# Editing a minibinder against a Mytilus chitin-binding domain protein

The target was a chitin-binding type-2 domain-containing protein from the mussel Mytilus, possibly just one domain of the full protein.

Target sequence: MTIHSDQVVGLTSPRASNLHICTGFIGNLAGDIKVQIQLAGNDNYQTIIPTYTTITDTTENCGIKRVLKFWIGFTVAMYNATIRCRVTNGLHQDVSPIYSNSETLYLVSNDFCNQNYNGTIENRYHHPTTCHRFVTCVANLPYVTACASGLCFRLETDRCDFCSLVKTCP

The site combined strand residues, including the target's Tyr52, Trp71, Phe134, Thr136, Val138 and Tyr143, with loops carrying Arg15, Glu122 and Arg124. The binder, an 83-residue helical protein, faced it mainly with helix 2, helix 3 and the loop between them.

Starting binder sequence: MSLKEKMRKEAEEILKAIDKILEKGEVTQEDLNFVVQQLLELAANAPEHSRMIAEAMKSKVSKNEKMRKLREVLLDFMEKELN

Folding the sequences together gives this model.
Amino acid sequence: MTIHSDQVVGLTSPRASNLHICTGFIGNLAGDIKVQIQLAGNDNYQTIIPTYTTITDTTENCGIKRVLKFWIGFTVAMYNATIRCRVTNGLHQDVSPIYSNSETLYLVSNDFCNQNYNGTIENRYHHPTTCHRFVTCVANLPYVTACASGLCFRLETDRCDFCSLVKTCP
Amino acid sequence: MSLKEKMRKEAEEILKAIDKILEKGEVTQEDLNFVVQQLLELAANAPEHSRMIAEAMKSKVSKNEKMRKLREVLLDFMEKELN
Repeated sequence: MTIHSDQVVGLTSPRASNLHICTGFIGNLAGDIKVQIQLAGNDNYQTIIPTYTTITDTTENCGIKRVLKFWIGFTVAMYNATIRCRVTNGLHQDVSPIYSNSETLYLVSNDFCNQNYNGTIENRYHHPTTCHRFVTCVANLPYVTACASGLCFRLETDRCDFCSLVKTCP
Repeated sequence: MSLKEKMRKEAEEILKAIDKILEKGEVTQEDLNFVVQQLLELAANAPEHSRMIAEAMKSKVSKNEKMRKLREVLLDFMEKELN
């Protein structure tokens, strides 16, 4: 007896700007969760293979629930891109695709570190559009980091802190 | 679960990822970028470790040795910040 489940997929990006988790039901037969990206200015999503993945499957009532954790490597083309997850189901190839919510990648220009180098020993900078993130330059590459739990980056202490202590939050 | 307990679990996941990368033998630049991003997020409130990460990546050694240095930075962070 073949058992089908409703396919619901969600995408979350806890803490980190580039760690993502898709959770969804992939059914009973050769289902999968695919990661898709829409580059800025483009109407179309395309499927990508993330740099790293971990997959945890559990059998639930009428199918397999999959948790896909994935990391997306930084590239220039991904500036302001959006990502989503798409459930594929080996049994129901003809049904409408099932998609997660979309998330915008909050990257900065690859030249950010060259443009912002100030000769100091500090390697952290304010993010140009939000005080809830900051940019760390490592070997001349910019890494965007989100502060935890609604905290804001405080340049004076080089760490995340209560936003009330950061005067310039947008 | 407390914030430190969540961070310890995340640190342990990163450590497993590093060990899996080292087991495959050849560390790529993409491997280094992935680990650096994870460590920088973990060390958001530990700028000393952020500097150690940057120093490891500036060192003139192989990519495998950079990954081993990053592993040591993670272990130091776990000992000093998560105990």

All structures and effects on binding described here were computed predictions, and none was measured. Each design was made from, and compared with, the best one so far, called the template.

## Design 1: A44R

A44R on the binder: predicted binding was flat against the template. In the binder's loop, Ala44 had packed on the target's Phe134 and hydrogen-bonded through its backbone to Arg124. Arginine kept both contacts and also reached the target's Thr145, to no evident benefit. Alanine stayed.

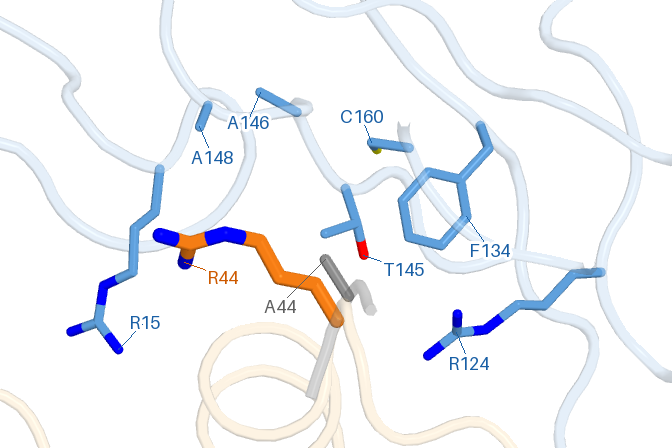
A44R near the target's Arg124, Phe134 and Thr145, with the old side chain gray, the new one orange and target residues blue. Each close-up shows one of several predicted models, with close polar atoms joined by dashes; the discussion ignores those that don't recur across predictions.

## Design 2: F34L

When F34L was introduced, the predicted verdict for binding was no change. The binder's Phe34, on helix 2, had rested against the target's Tyr52 and Trp71, whereas leucine lay against Leu19. The binder's Asp31 lost its hydrogen bond to Tyr52, but its Glu30 and Asn33 picked up packing on the two target rings, perhaps compensating. The edit was dropped.

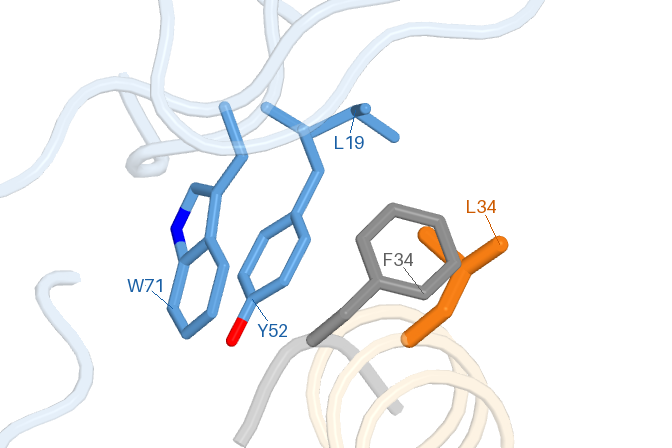
F34L with the target's Leu19, Tyr52 and Trp71.

## Design 3: N45K

N45K probably left the binder holding the target less tightly, according to the prediction. The binder's loop residue Asn45 had hydrogen-bonded to the backbone of the target's Cys160 and, through its own backbone, to Arg159. Lysine found no lasting contact, and the binder's Ala43 lost its backbone bond to the target's Arg124. A positive charge may have been unwelcome near these arginines. Asparagine was retained.

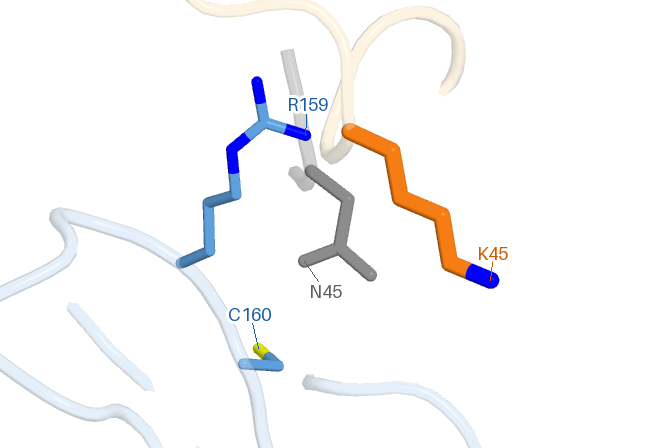
N45K beside the target's Arg159 and Cys160.

## Design 4: F34D

Given F34D, the model expected essentially unaltered binding. Aspartate gave up the packing on the target's Tyr52 and Trp71 and only grazed Leu19, while the binder's Asp31 again lost its bond to Tyr52. That a small, charged residue could stand in suggested that the ring at position 34 contributed less than its contacts implied. The template was unchanged.

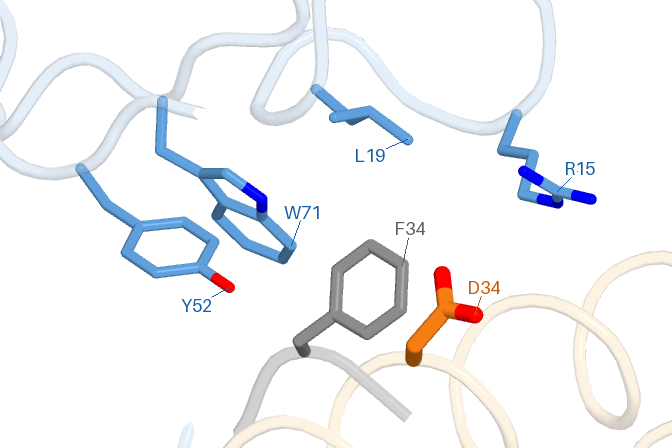
F34D among the target's Arg15, Leu19, Tyr52 and Trp71.

## Design 5: E10Q

E10Q on the binder: computed binding stayed level with the template. Glu10, on the binder's helix 1, had packed against the target's Arg15 and formed a salt bridge with it. Neutral glutamine held no stable contact, so the ion pair appeared dispensable, as solvent-exposed ones often are. Glutamate remained.

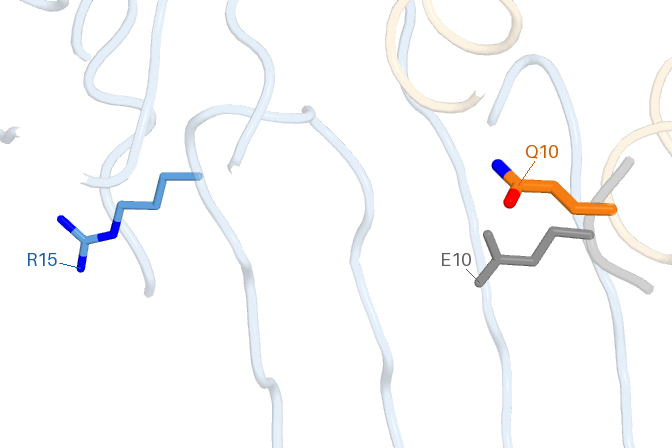
E10Q and the target's Arg15.

## Design 6: N45M

With N45M introduced, the model's verdict was no real change in binding. Methionine traded the hydrogen bonds of the binder's Asn45 for packing on the target's Cys160, and the binder's Glu41 gained contact with the target's Ser17. Unlike lysine, this uncharged chain stayed against the target, which may explain why it was tolerated. It was not carried forward.

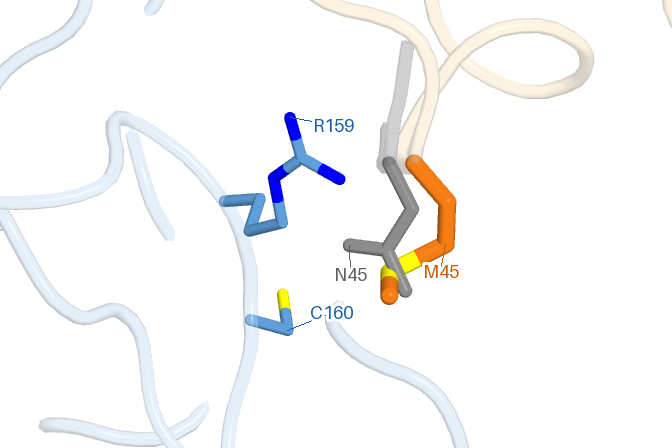
N45M next to the target's Arg159 and Cys160.

## Design 7: A54Q

A54Q likely left the binder gripping the target more tightly, as modelled. On the binder's helix 3, Ala54 had only brushed the target's Asn123 and Val138. The longer glutamine packed on Thr136 and hydrogen-bonded to the backbone of Cys137, so its amide plausibly helped by spanning a gap to an available backbone group. Elsewhere, the binder's Asn33 gained packing on the target's Trp71, and its Ala43 lost the bond to Arg124. This design became the template.

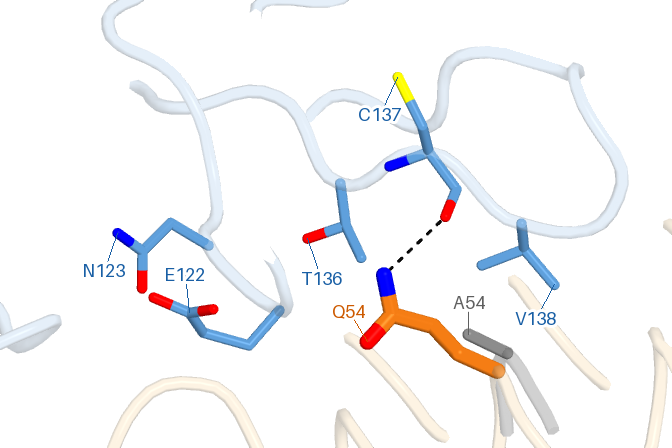
A54Q with the target's Asn123, Thr136, Cys137 and Val138.

## Design 8: E41P

Given E41P, binding was expected to be about the same. The binder's Glu41, late in helix 2, had lain against the target's Arg15 and Ser17, while proline packed on Ala16 and Thr145. The binder's Asn45 lost its bond to the target's Cys160. Proline often strains a helix, which may have offset any benefit from its nonpolar ring. The edit was set aside.

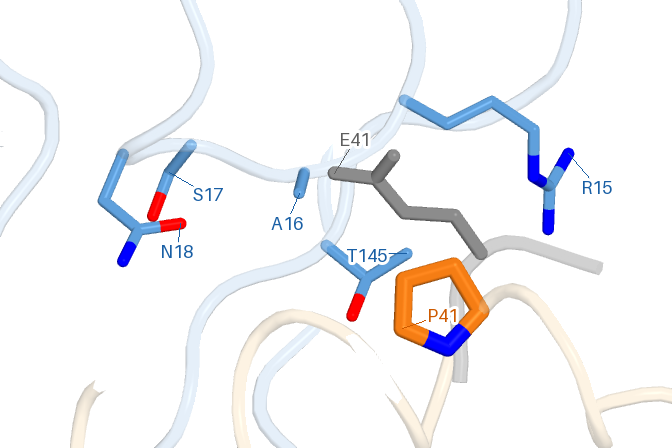
E41P near the target's Arg15, Ala16, Ser17 and Thr145.

## Design 9: A46V

A46V on the binder: predicted binding fell below the template. Neither alanine nor valine made a persistent target contact from this loop position. However, the binder's Pro47 lost its packing on the target's Arg159, its Gln54 the bond to Cys137, and its Asn33 the contact with Trp71. The branched side chain may have disturbed the loop and shifted the flanking helices. Alanine was kept.

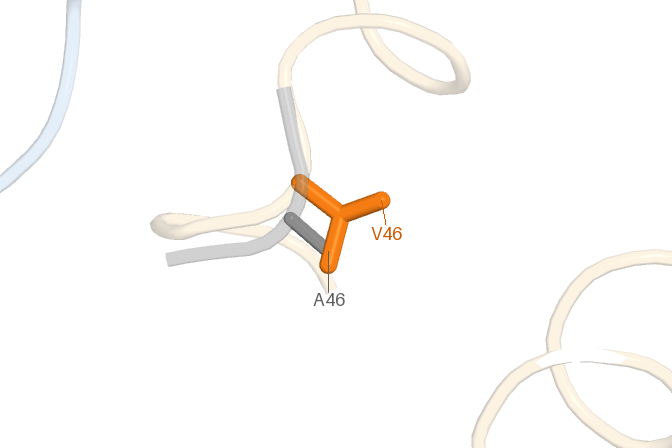
A46V, with no target residue close enough to be drawn.

## Design 10: A44L

When A44L was introduced, the computed verdict was unchanged binding. Leucine kept the backbone bond to the target's Arg124 and packed on Phe134, which the binder's Ala44 did not do in this template. Meanwhile, the binder's Asn45 and Pro47 lost contacts with the target's Cys160 and Arg159, possibly cancelling the gain. The template stood.

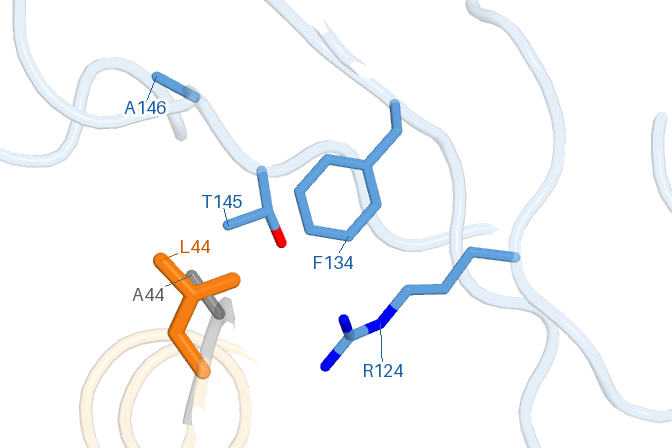
A44L with the target's Arg124, Phe134 and Thr145.

## Design 11: A44Y

A44Y was predicted to leave the binder attached about as tightly as before. Tyrosine covered the target's Phe134 and Thr145, at the cost of the same neighbouring contacts as leucine. Every residue tried at binder position 44 preserved the backbone bond to the target's Arg124, suggesting that main-chain placement mattered more than the side chain. Alanine again stayed.

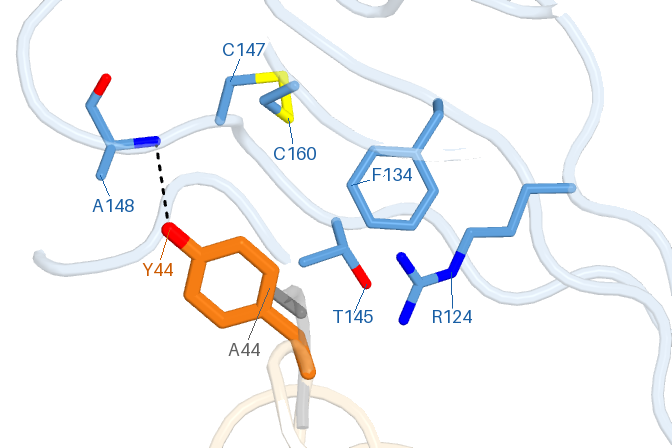
A44Y against the target's Arg124, Phe134 and Thr145.

## Design 12: S50N

Given S50N, the model expected binding to be much as it was. Ser50, on the binder's helix 3, had skimmed the target's Arg124 and Thr136, and asparagine likewise only skimmed Glu122 and Arg124. Its amide found no hydrogen-bond partner on the target. The edit was not adopted.

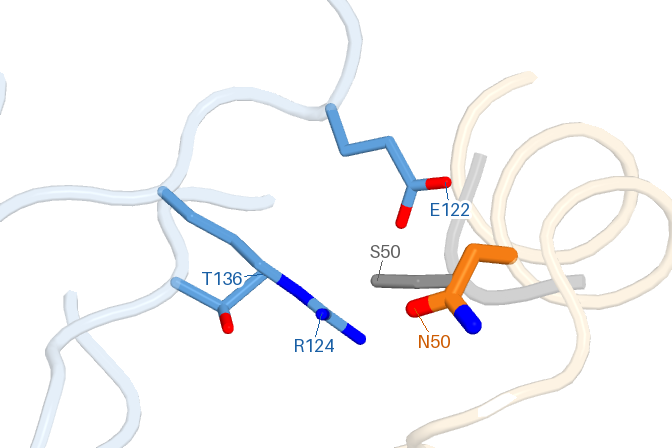
S50N near the target's Glu122, Arg124 and Thr136.

## Design 13: N33Q

N33Q on the binder: predicted binding rose above the template. Asn33, on the binder's helix 2, had packed on the target's Trp71 and Phe74 and hydrogen-bonded to Tyr143. Glutamine gave up that bond but packed on all of these rings and on Leu141. Its extra methylene seemed to fill this largely aromatic patch better. The edit joined A54Q in the new template.

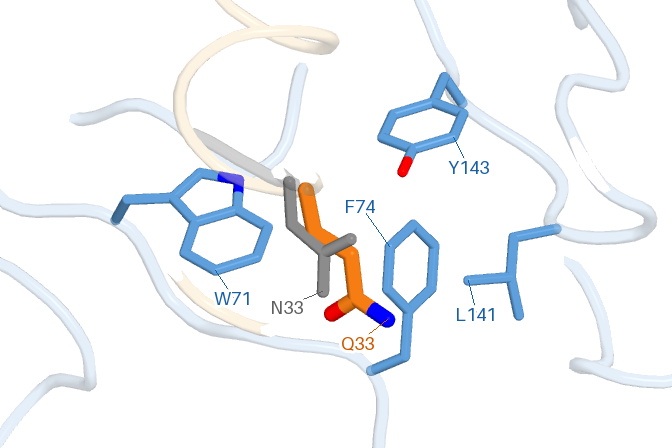
N33Q among the target's Trp71, Phe74, Leu141 and Tyr143.

## Design 14: Q54A

When Q54A was introduced, the modelled verdict was no appreciable change in binding. Restoring alanine removed the bond to the target's Cys137 backbone and left only light contact with Ile121, Cys137 and Val138. The binder's Gln37 gained packing on the target's Leu19, and its Ala43 recovered the bond to Arg124. The earlier benefit of Gln54 thus seemed to depend on context, perhaps fading once Gln33 was present. Glutamine remained in the template.

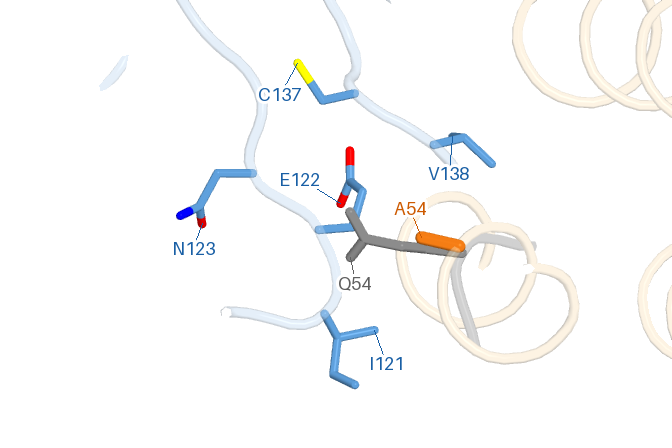
Q54A with the target's Ile121, Cys137 and Val138.

## Design 15: E41V

E41V probably left the binder bound more tightly, the model indicated. In this template, the binder's Glu41 had hydrogen-bonded to the target's Ser17 and packed on Thr145; valine packed on Arg15 instead. The binder's Gln37 exchanged a bond to the target's Val144 backbone for packing on Leu19, and its Ser50 settled against Arg124. A compact nonpolar group may have suited the hydrocarbon stretch of Arg15 without proline's backbone constraint. Val41 was carried forward.

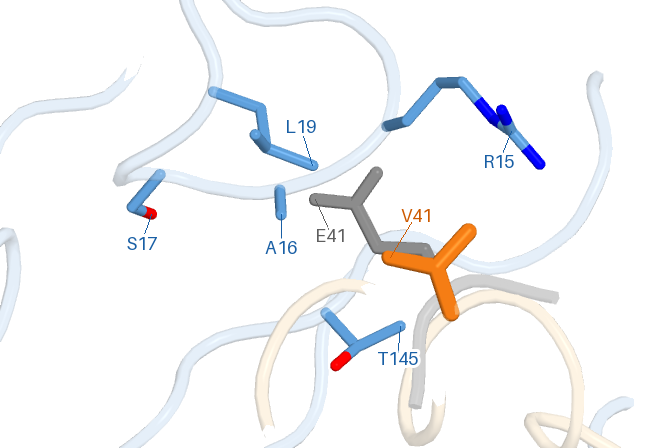
E41V beside the target's Arg15, Ser17 and Thr145.

## Design 16: L40F

Given L40F, the model expected sharply diminished binding. Leu40, on the binder's helix 2, had packed on the target's Thr136 and Tyr143, and phenylalanine touched Val138 as well. But the binder's Val36 lost Val138, its Gln37 lost Trp71, and its Gln54 lost the bond to Cys137. The rigid ring was probably too bulky, levering its neighbours off the target's strands. Leucine was retained.

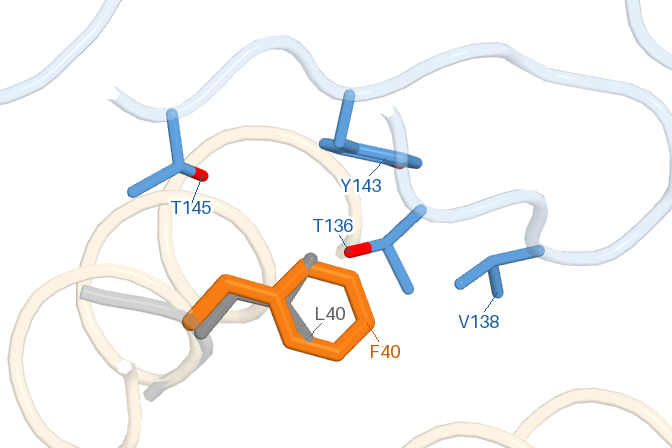
L40F against the target's Thr136, Val138 and Tyr143.

## Design 17: S50T

S50T on the binder: expected binding was about even with the template. Threonine kept serine's packing on the target's Arg124 and added a hydrogen bond to it, while the binder's Gln33 lost contact with the target's Phe74. The new bond may have done little more than replace one with water. Serine stayed.

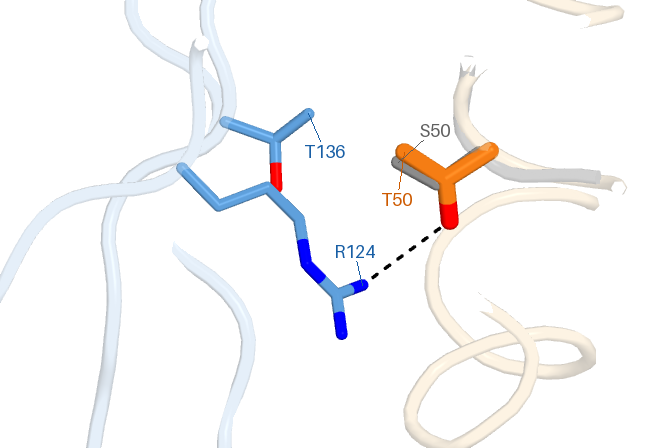
S50T with the target's Arg124 and Thr136.

## Design 18: F34M

When F34M was introduced, the predicted verdict for binding was impairment. Methionine packed on the target's Tyr52 and Trp71, as phenylalanine had. The binder's Glu10 lost its salt bridge to the target's Arg15 and its Gln37 left Leu19, though other contacts formed. These shifts did not clearly explain the drop, especially as leucine and aspartate had been tolerated on an earlier template. Phenylalanine was kept.

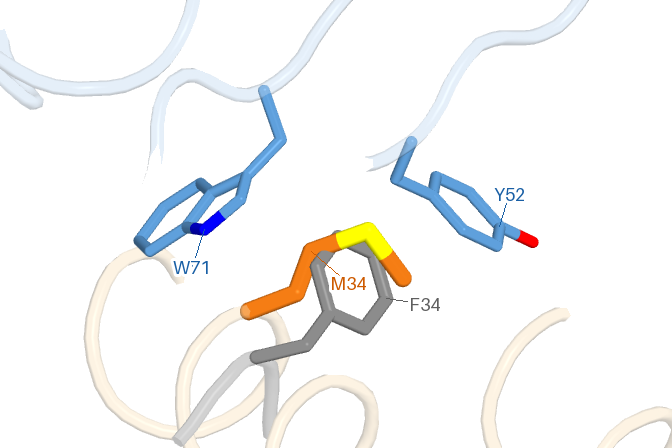
F34M with the target's Tyr52 and Trp71.

## The final design

The best design overall was design 15, carrying A54Q, N33Q and E41V. Its predicted binding was far better than that of the starting design, and its interface was modelled with confidence.

Final binder sequence: MSLKEKMRKEAEEILKAIDKILEKGEVTQEDLQFVVQQLLVLAANAPEHSRMIQEAMKSKVSKNEKMRKLREVLLDFMEKELN

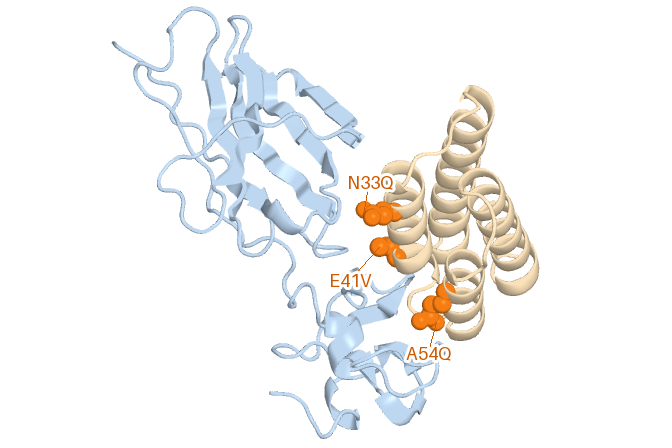
The whole final complex, with the target pale blue, the binder pale orange and the side chains that differ from the start as orange spheres.

## What the predictions favored for this target

The binder's helix 2 carried the core of the interface. The predictions favored glutamine at 33, long enough to pack among the target's Trp71, Phe74 and Leu141, along with leucine at 40 against Thr136 and Tyr143, and compact, nonpolar valine at 41 against Arg15. The binder's Val36 and Gln37, never varied, also packed on Tyr143. Phenylalanine remained a reasonable choice at 34, although its ring did not appear essential.

In the binder's loop, the predictions favored a backbone placed to bond with the target's Arg124, an uncharged residue at 45 and alanine at 46. On helix 3, glutamine at 54 reached the backbone of the target's Cys137, with a benefit that depended on context. Larger side chains at binder positions 44 and 50 brought no predicted gain, and the charge at 10 seemed optional.

The substitutions to avoid were phenylalanine at binder position 40 above all, followed by lysine at 45, valine at 46 and methionine at 34. An added contact was not enough by itself to improve predicted binding, particularly when neighbouring residues lost theirs.